Nanobody design against the bacterial glutamate uptake regulatory protein

Target, glutamate uptake regulatory protein: MRKNGVILRQVALVDPKAVGLGETFFVAVRTSKHDDDWLTAFTEAVIAIPEILEVHRLTGDIDYLLKVQVGATAKFDRIYKNLISRISLYNVTSSLSMETIKSTTALKV

Starting nanobody, numbered sequentially along the chain: QVQLVESGGGLVQPGGRLRLSCAASGFTDDRYEMQWYRQSPGTERELVAAIFIANDFTDYGDSVKGRFTISRDNAKTTVYLEMNSLKPEDTATYYCSAERGLRQYWGRGTQVTVSS

Computed backbone of the complex, before any changes:
């Protein structure tokens, strides 16, 4: 546990393809509901699914963007079905990441 | 420290029924998926059924939909596969599996044989 809060945690960066987890999906979510009850249900649903690595609330046409990491497309399909069974979504578009051109968590400080 | 132990396999006649159990230990929360797979000699392992423990969402392979049911106990320590209307093509080794994030765990398997 980091005492001063500057370093949140330490993790190893792993190439997903090297360990059999080579499929990254980005899921764009639009919702007609934005009330507190919907947001609570959405938050609980995404937190319950460890394969959902990132969830971002966006400005503009898309309300939320999810980053999902799985080893196979069949697993992504089950995650998607599970998610829509728990919350009401207006429109969902999923895109497979064909190539990661750049990815870093390092910031110059 | 995660352990999965299957039981309930055996020999049964066509049209018969069996119930498989998978005892799971070593998980610290309910944020995982339990699965049943099966494999016959000379074939690839195929998904039979899956259940997300946190909310009981279930999914099934096409060849067993309507005949097999996956469920769990109230304590979330045992997952069941109820197999009805069994056919000779259901003959396989059945494996319990658990999947959480990047990790997948497997039991040793239990044999189901459907034969007249």
């Amino acid at each position: 546990m980091r005492k001063n809060g500057v370093i949140l945690r330490q993790v190893a960066l792993v190439d997903p393809k090297a360990v059999g987890l080579g499929e990254t999906f980005f899921v764009a979510v639009r919702t007609s509901k934005h009330d507190d009850d919907w947001l609570t249900a959405f938050t609980e649903a995404v937190i319950a699914i460890p394969e959902i690595l990132e969830v971002h609330r966006l400005t503009g046409d898309i309300d939320y963007l999810l980053k999902v990491q799985v080893g196979a497309t069949a697993k992504f399909d089950r995650i998607y079905k599970n998610l829509i069974s728990r919350i009401s979504l207006y429109n969902v578009t999923s895109s497979l990441s064909m190539e990661t051109i750049k990815s870093t968590t390092a910031l110059k400080v | 420290q995660v352990q999965l132990v299957e039981s309930g396999g055996g020999l049964v006649q066509p049209g018969g029924r069996l119930r498989l159990s998978c005892a799971a230990s070593g998980f610290t929360d309910d944020r995982y998926e339990m699965q049943w797979y099966r494999q016959s000699p000379g074939t690839e392992r195929e998904l039979v059924a899956a259940i997300f423990i946190a909310n009981d969402f279930t999914d099934y392979g096409d060849s067993v939909k309507g005949r097999f049911t996956i469920s769990r106990d109230n304590a979330k320590t045992t997952v069941y596969l109820e197999m009805n209307s069994l056919k000779p093509e259901d003959t396989a080794t059945y494996y319990c599996s658990a999947e959480r994030g990047l990790r997948q765990y497997w039991g040793r398997g239990t044999q189901v044989t459907v034969s007249s």

All structures and binding effects here are computed, and none has been tested experimentally.

Round 1 makes the swap G101L in the binder's CDR3, which is predicted to boost binding over the starting design. Glycine offers only a backbone hydrogen bond to target E51. Leucine keeps that bond and rests against target P50, probably burying nonpolar surface on this loop. Binder E99 also no longer sits near the like charge of target E51. This variant becomes the current lead.

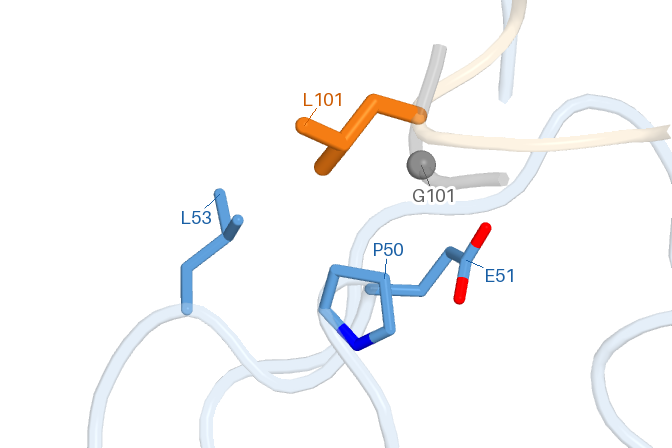
G101L by target P50, E51 and L53, with the old side chain gray, the new one orange and target residues blue. Here and below, any dashes link polar atoms that lie close in one sampled model; the text follows the consensus of the predictions, so the two can differ.

Carrying E33Q/A54V in round 2, the binder is expected to bind far worse than the current lead, and it has no reliable pose. In CDR1, E33 forms salt bridges with target K75 and R78, while A54 in CDR2 only grazes target A48. The lost charge is a likely cause, though the swaps are not separated.

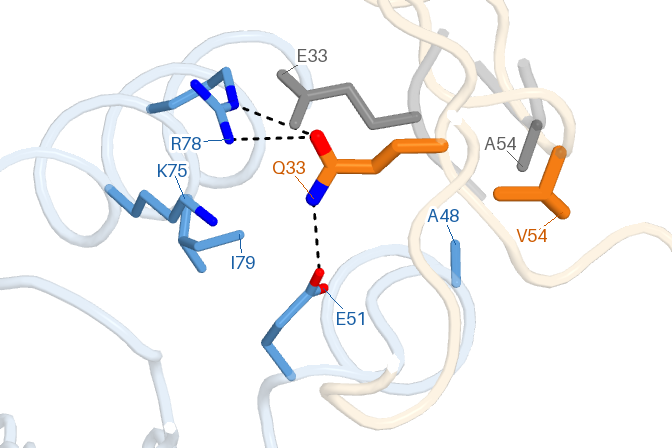
E33Q/A54V by target A48, K75 and R78.

In round 3, the sequence containing F57Y in CDR2 is predicted to bind about as tightly as the current lead. Either ring lies against target K81, N82 and S85, so the hydroxyl seems to add little. F57 stays.

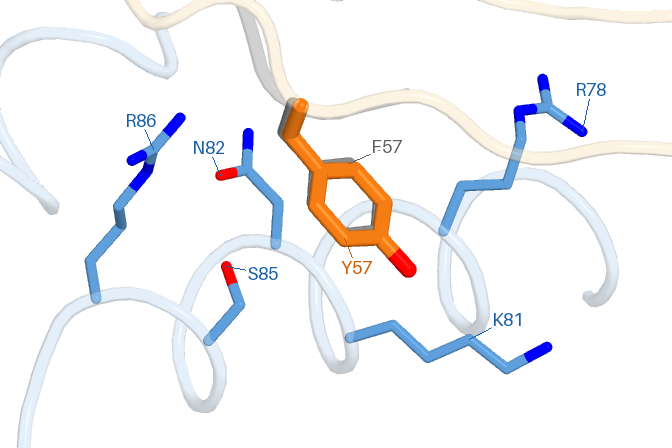
F57Y by target K81, N82 and S85.

The F57P variant of round 4 is modeled to associate far less readily than the current lead. Proline keeps target N82 but loses K81 and S85, and its rigid backbone may also distort CDR2.

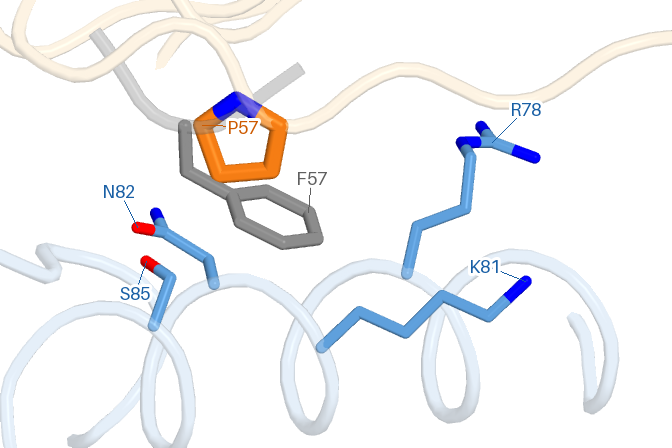
F57P by target K81, N82 and S85.

Round 5's F52L/F57L variant looks, by prediction, like a far worse binder than the current lead. Both CDR2 rings are removed, including the one at 52 that sits against target R78, I79 and N82. Leucines may cover this helix poorly, but no dependable pose shows what fails.

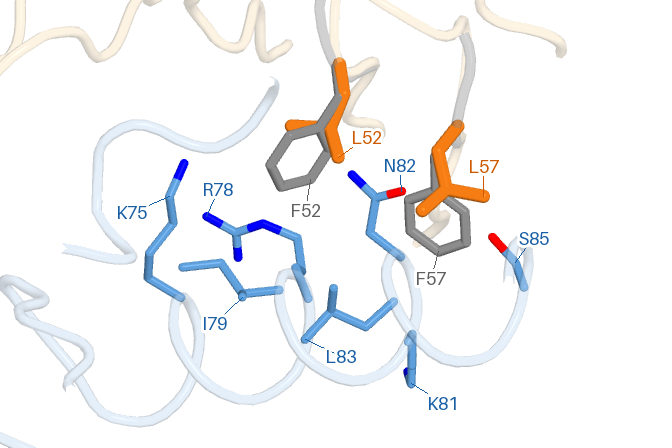
F52L/F57L laid onto the earlier pose, by target R78, I79, K81 and N82.

Swapped into the current lead in round 6, E33D severely impairs predicted binding and leaves the pose uncertain. Aspartate keeps the charge but is one carbon shorter, which suggests that pairing with target K75 and R78 requires glutamate's reach.

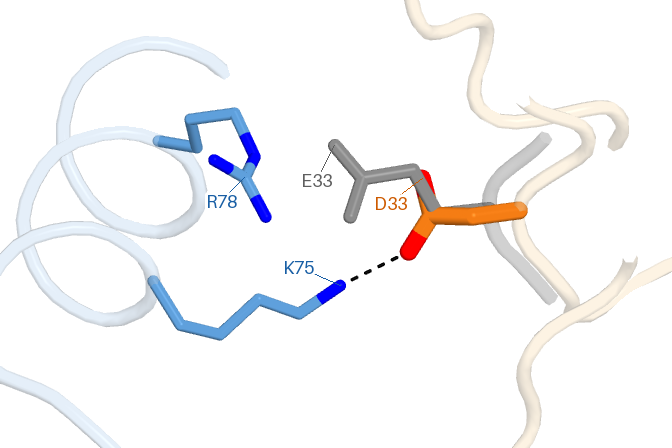
E33D by target K75 and R78.

With N55G/L102P in round 7, the binder is expected to bind far worse than the current lead and cannot be placed reliably. In CDR2, N55 hydrogen bonds to target N82 and touches R86, while in CDR3, L102 meets target L21 and V70. Glycine removes the bonding amide and proline restricts the backbone, and either could be responsible.

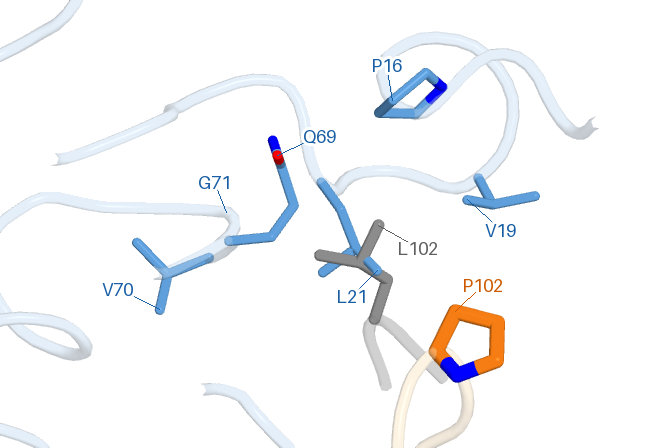
L102P by target V19, L21 and V70.

In round 8, the sequence containing F52W/L101R is predicted to bind far more loosely than the current lead. Tryptophan gains a hydrogen bond to target E51 and keeps R78, but leaves I79 and N82. Arginine loses leucine's hold on target P50 and E51, and binder E99 loses its salt bridge to target R78. Extra bulk at 52, charge at 101 or both may unsettle the interface.

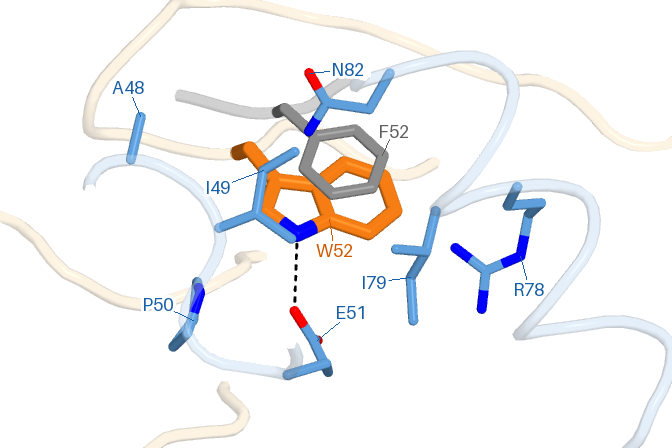
F52W by target E51, R78, I79 and N82.

The E33R/E99V variant of round 9 is modeled to associate far less readily than the current lead, with no trustworthy pose. Binder E33 and E99, the latter in CDR3, both pair with target K75 and R78. Reversing one charge and removing the other probably turns attraction into repulsion.

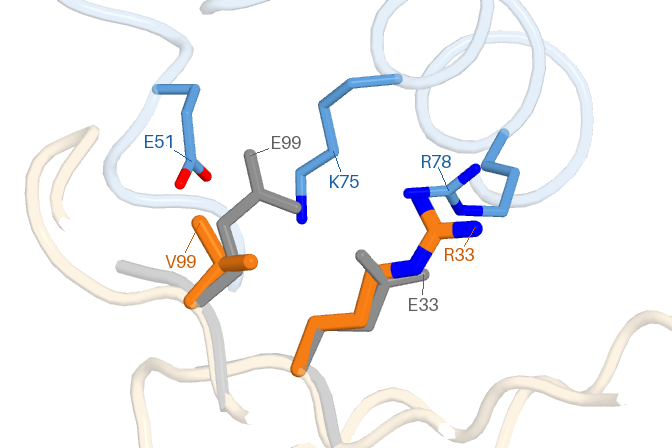
E33R/E99V laid onto the earlier pose, by target E51, K75 and R78.

Round 10's F57L variant looks far worse than the current lead in predicted binding. Leucine still meets target K81, N82 and S85, so its own contacts do not explain the drop. Elsewhere, binder L47 and E99 lose target R78, and binder N55 loses target R86, hinting at a shift in how the binder sits.

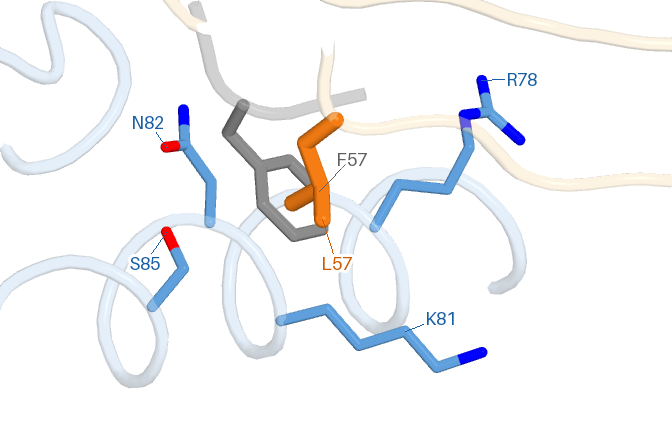
F57L by target R78, K81, N82 and S85.

Introduced in round 11, F57G/L102A boosts predicted binding over the current lead. Glycine gives up the ring's packing and only brushes target N82 and R86, while alanine keeps target L21 and trades V70 for G20. New contacts join binder F52 to target I49, binder A54 to target A48, and binder L101 to target L21. Smaller side chains may let their neighbors settle closer, though neither swap can be credited alone. Both carry forward.

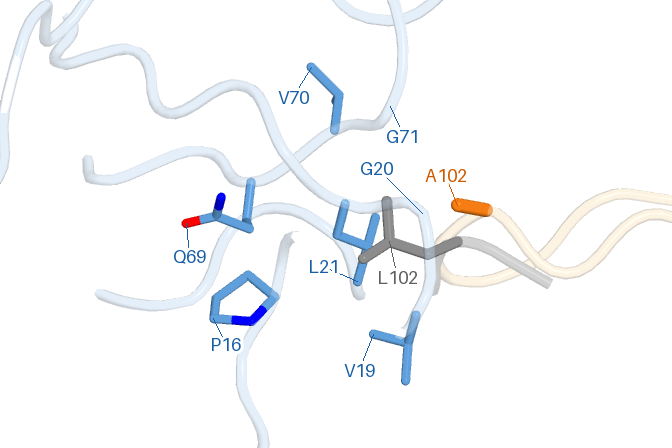
L102A by target G20, L21 and V70.

Carrying R31G/F52I in round 12, the binder is expected to bind far worse than the current lead, and its pose is unresolved. In CDR1, R31 hydrogen bonds to the backbone of target I47 and lies against I47 and P50. Binder F52 spans target I49, R78, I79 and N82. Glycine has no side chain to offer and isoleucine lacks the flat ring, so both patches may suffer.

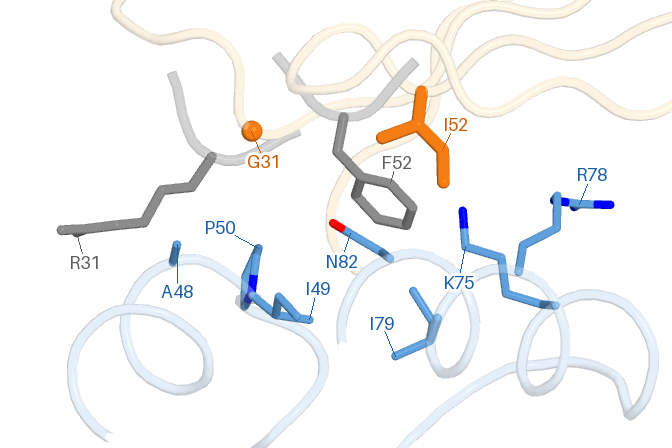
R31G/F52I by target I49, P50, R78 and N82.

In round 13, the sequence containing E99D/R103D in CDR3 is predicted to bind more tightly than the current lead. D99 keeps the salt bridge to target K75 but loses the one to R78, and position 103 makes no lasting contact before or after. Binder E33 gains packing against target K75, and binder A102 moves from target G20 to V19. These contacts do not clearly explain the gain, though a more negative binder may suit the basic target helix. Both swaps are kept.

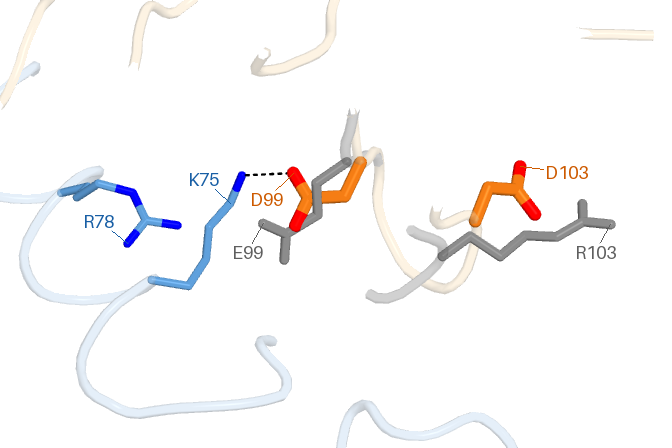
E99D/R103D by target K75 and R78.

The D99K variant of round 14 is modeled to associate far less readily than the current lead and finds no convincing pose. Lysine replaces the acidic partner of target K75 with a like charge, which probably repels it.

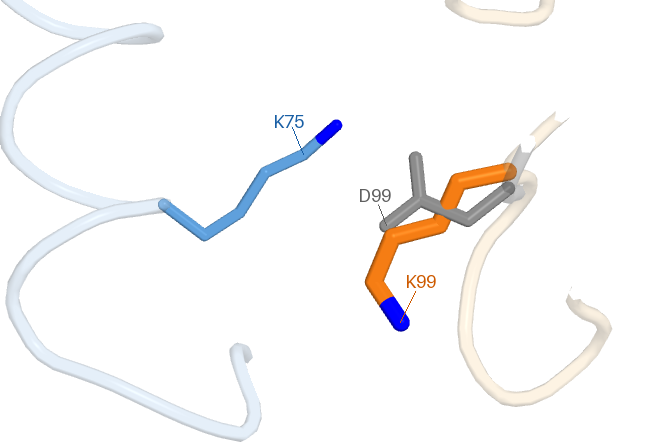
D99K by target K75.

Round 15's F52Q/L101Y variant looks, as modeled, like a far worse binder than the current lead. Tyrosine preserves most of leucine's contacts, including target L21, P50 and the backbone bond to E51. Glutamine loses the ring's packing and merely skims target A48, K75 and N82. That points toward position 52, without isolating it.

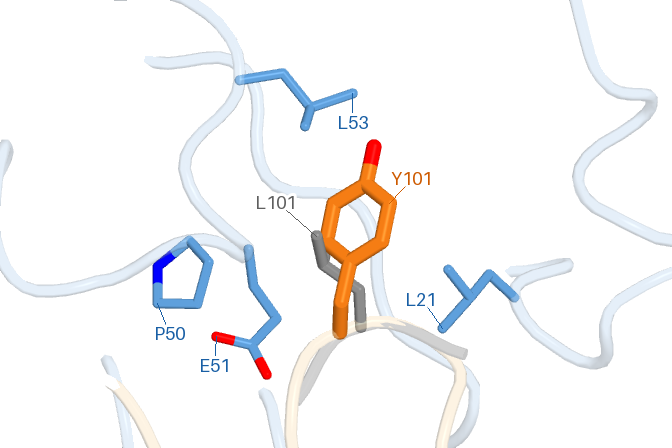
L101Y by target L21, P50 and E51.

Swapped into the current lead in round 16, L101P sharply impairs predicted binding. Proline still touches target P50 and E51 but loses L21 and the backbone hydrogen bond to E51, plausibly because it has no amide hydrogen. Binder R100 also comes away from target P50, and binder A102 from target L21.

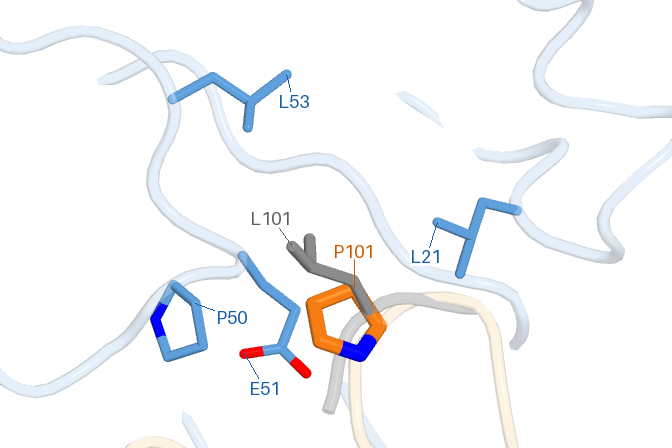
L101P by target L21, P50 and E51.

With F52D/N55W in round 17, the binder is expected to bind far worse than the current lead. Aspartate retains only a glancing contact with target N82. Tryptophan exchanges hydrogen bonds to target N82 and R86 for one to S85, and lies along K81, N82 and S85. Binder D59 switches its salt bridge from target K81 to R78. The rearranged contacts apparently cannot replace those lost.

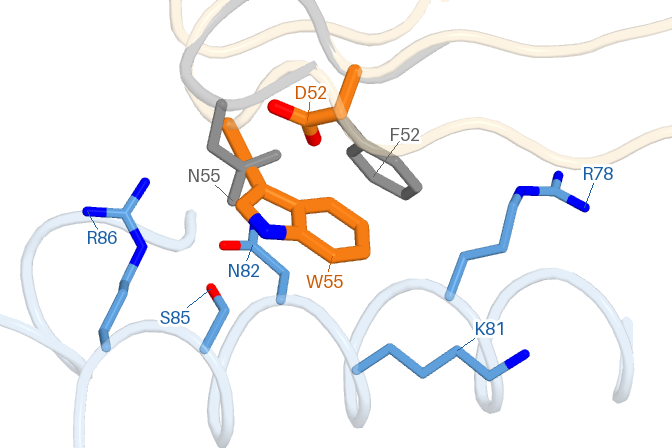
F52D/N55W by target R78, N82 and S85, with the old binder laid onto the new pose.

In round 18, the sequence containing G57F/L101G is predicted to bind far more loosely than the current lead. The restored ring again meets target K81, N82 and S85, but glycine at 101 loses target P50 and the backbone bond, and scarcely reaches L21 and E51. This agrees with the value of leucine in round 1, although the ring may contribute to the drop.

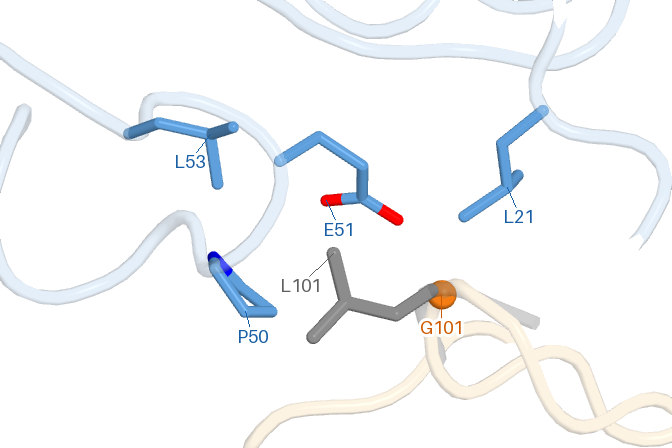
L101G by target L21, P50 and E51.

The best design is the lead from round 13, which carries F57G/E99D/G101L/L102A/R103D. It has a confidently modeled interface and is predicted to bind far better than the start.

Final sequence: QVQLVESGGGLVQPGGRLRLSCAASGFTDDRYEMQWYRQSPGTERELVAAIFIANDGTDYGDSVKGRFTISRDNAKTTVYLEMNSLKPEDTATYYCSADRLADQYWGRGTQVTVSS

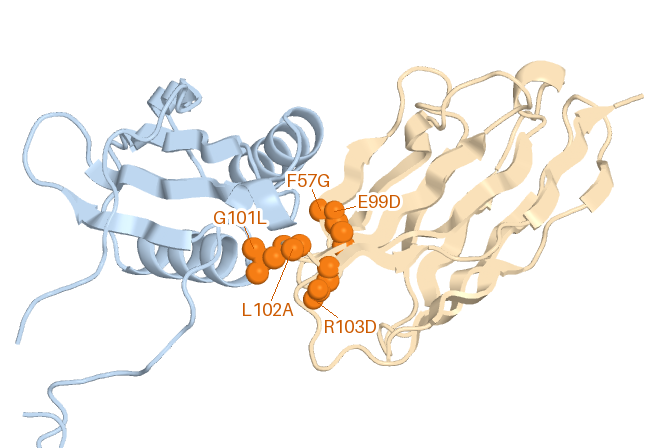
The final complex, with the target pale blue, the binder pale orange and side chains that differ from the start as orange spheres.

The predictions favor acidic binder residues facing target K75 and R78. Position 33 needs glutamate's length, while 99 accepts aspartate, at least alongside D103. They also favor phenylalanine at 52, between target I49 and the helix bearing R78, I79 and N82, although every replacement there comes with a second swap. Leucine at 101 has the most direct support as an improvement, covering target L21 and P50 while keeping a backbone bond to E51.

Around these positions, the modeled interface rests on binder R31 and R100 at target P50, binder N55 at target N82 and R86, and binder D59 and framework L47 along the basic helix, none of them varied alone. Glycine at 57 and alanine at 102 are favored as a pair. The predictions argue against a shorter acid at 33, positive charge facing target K75, proline at 57 or 101, and leucine at 57.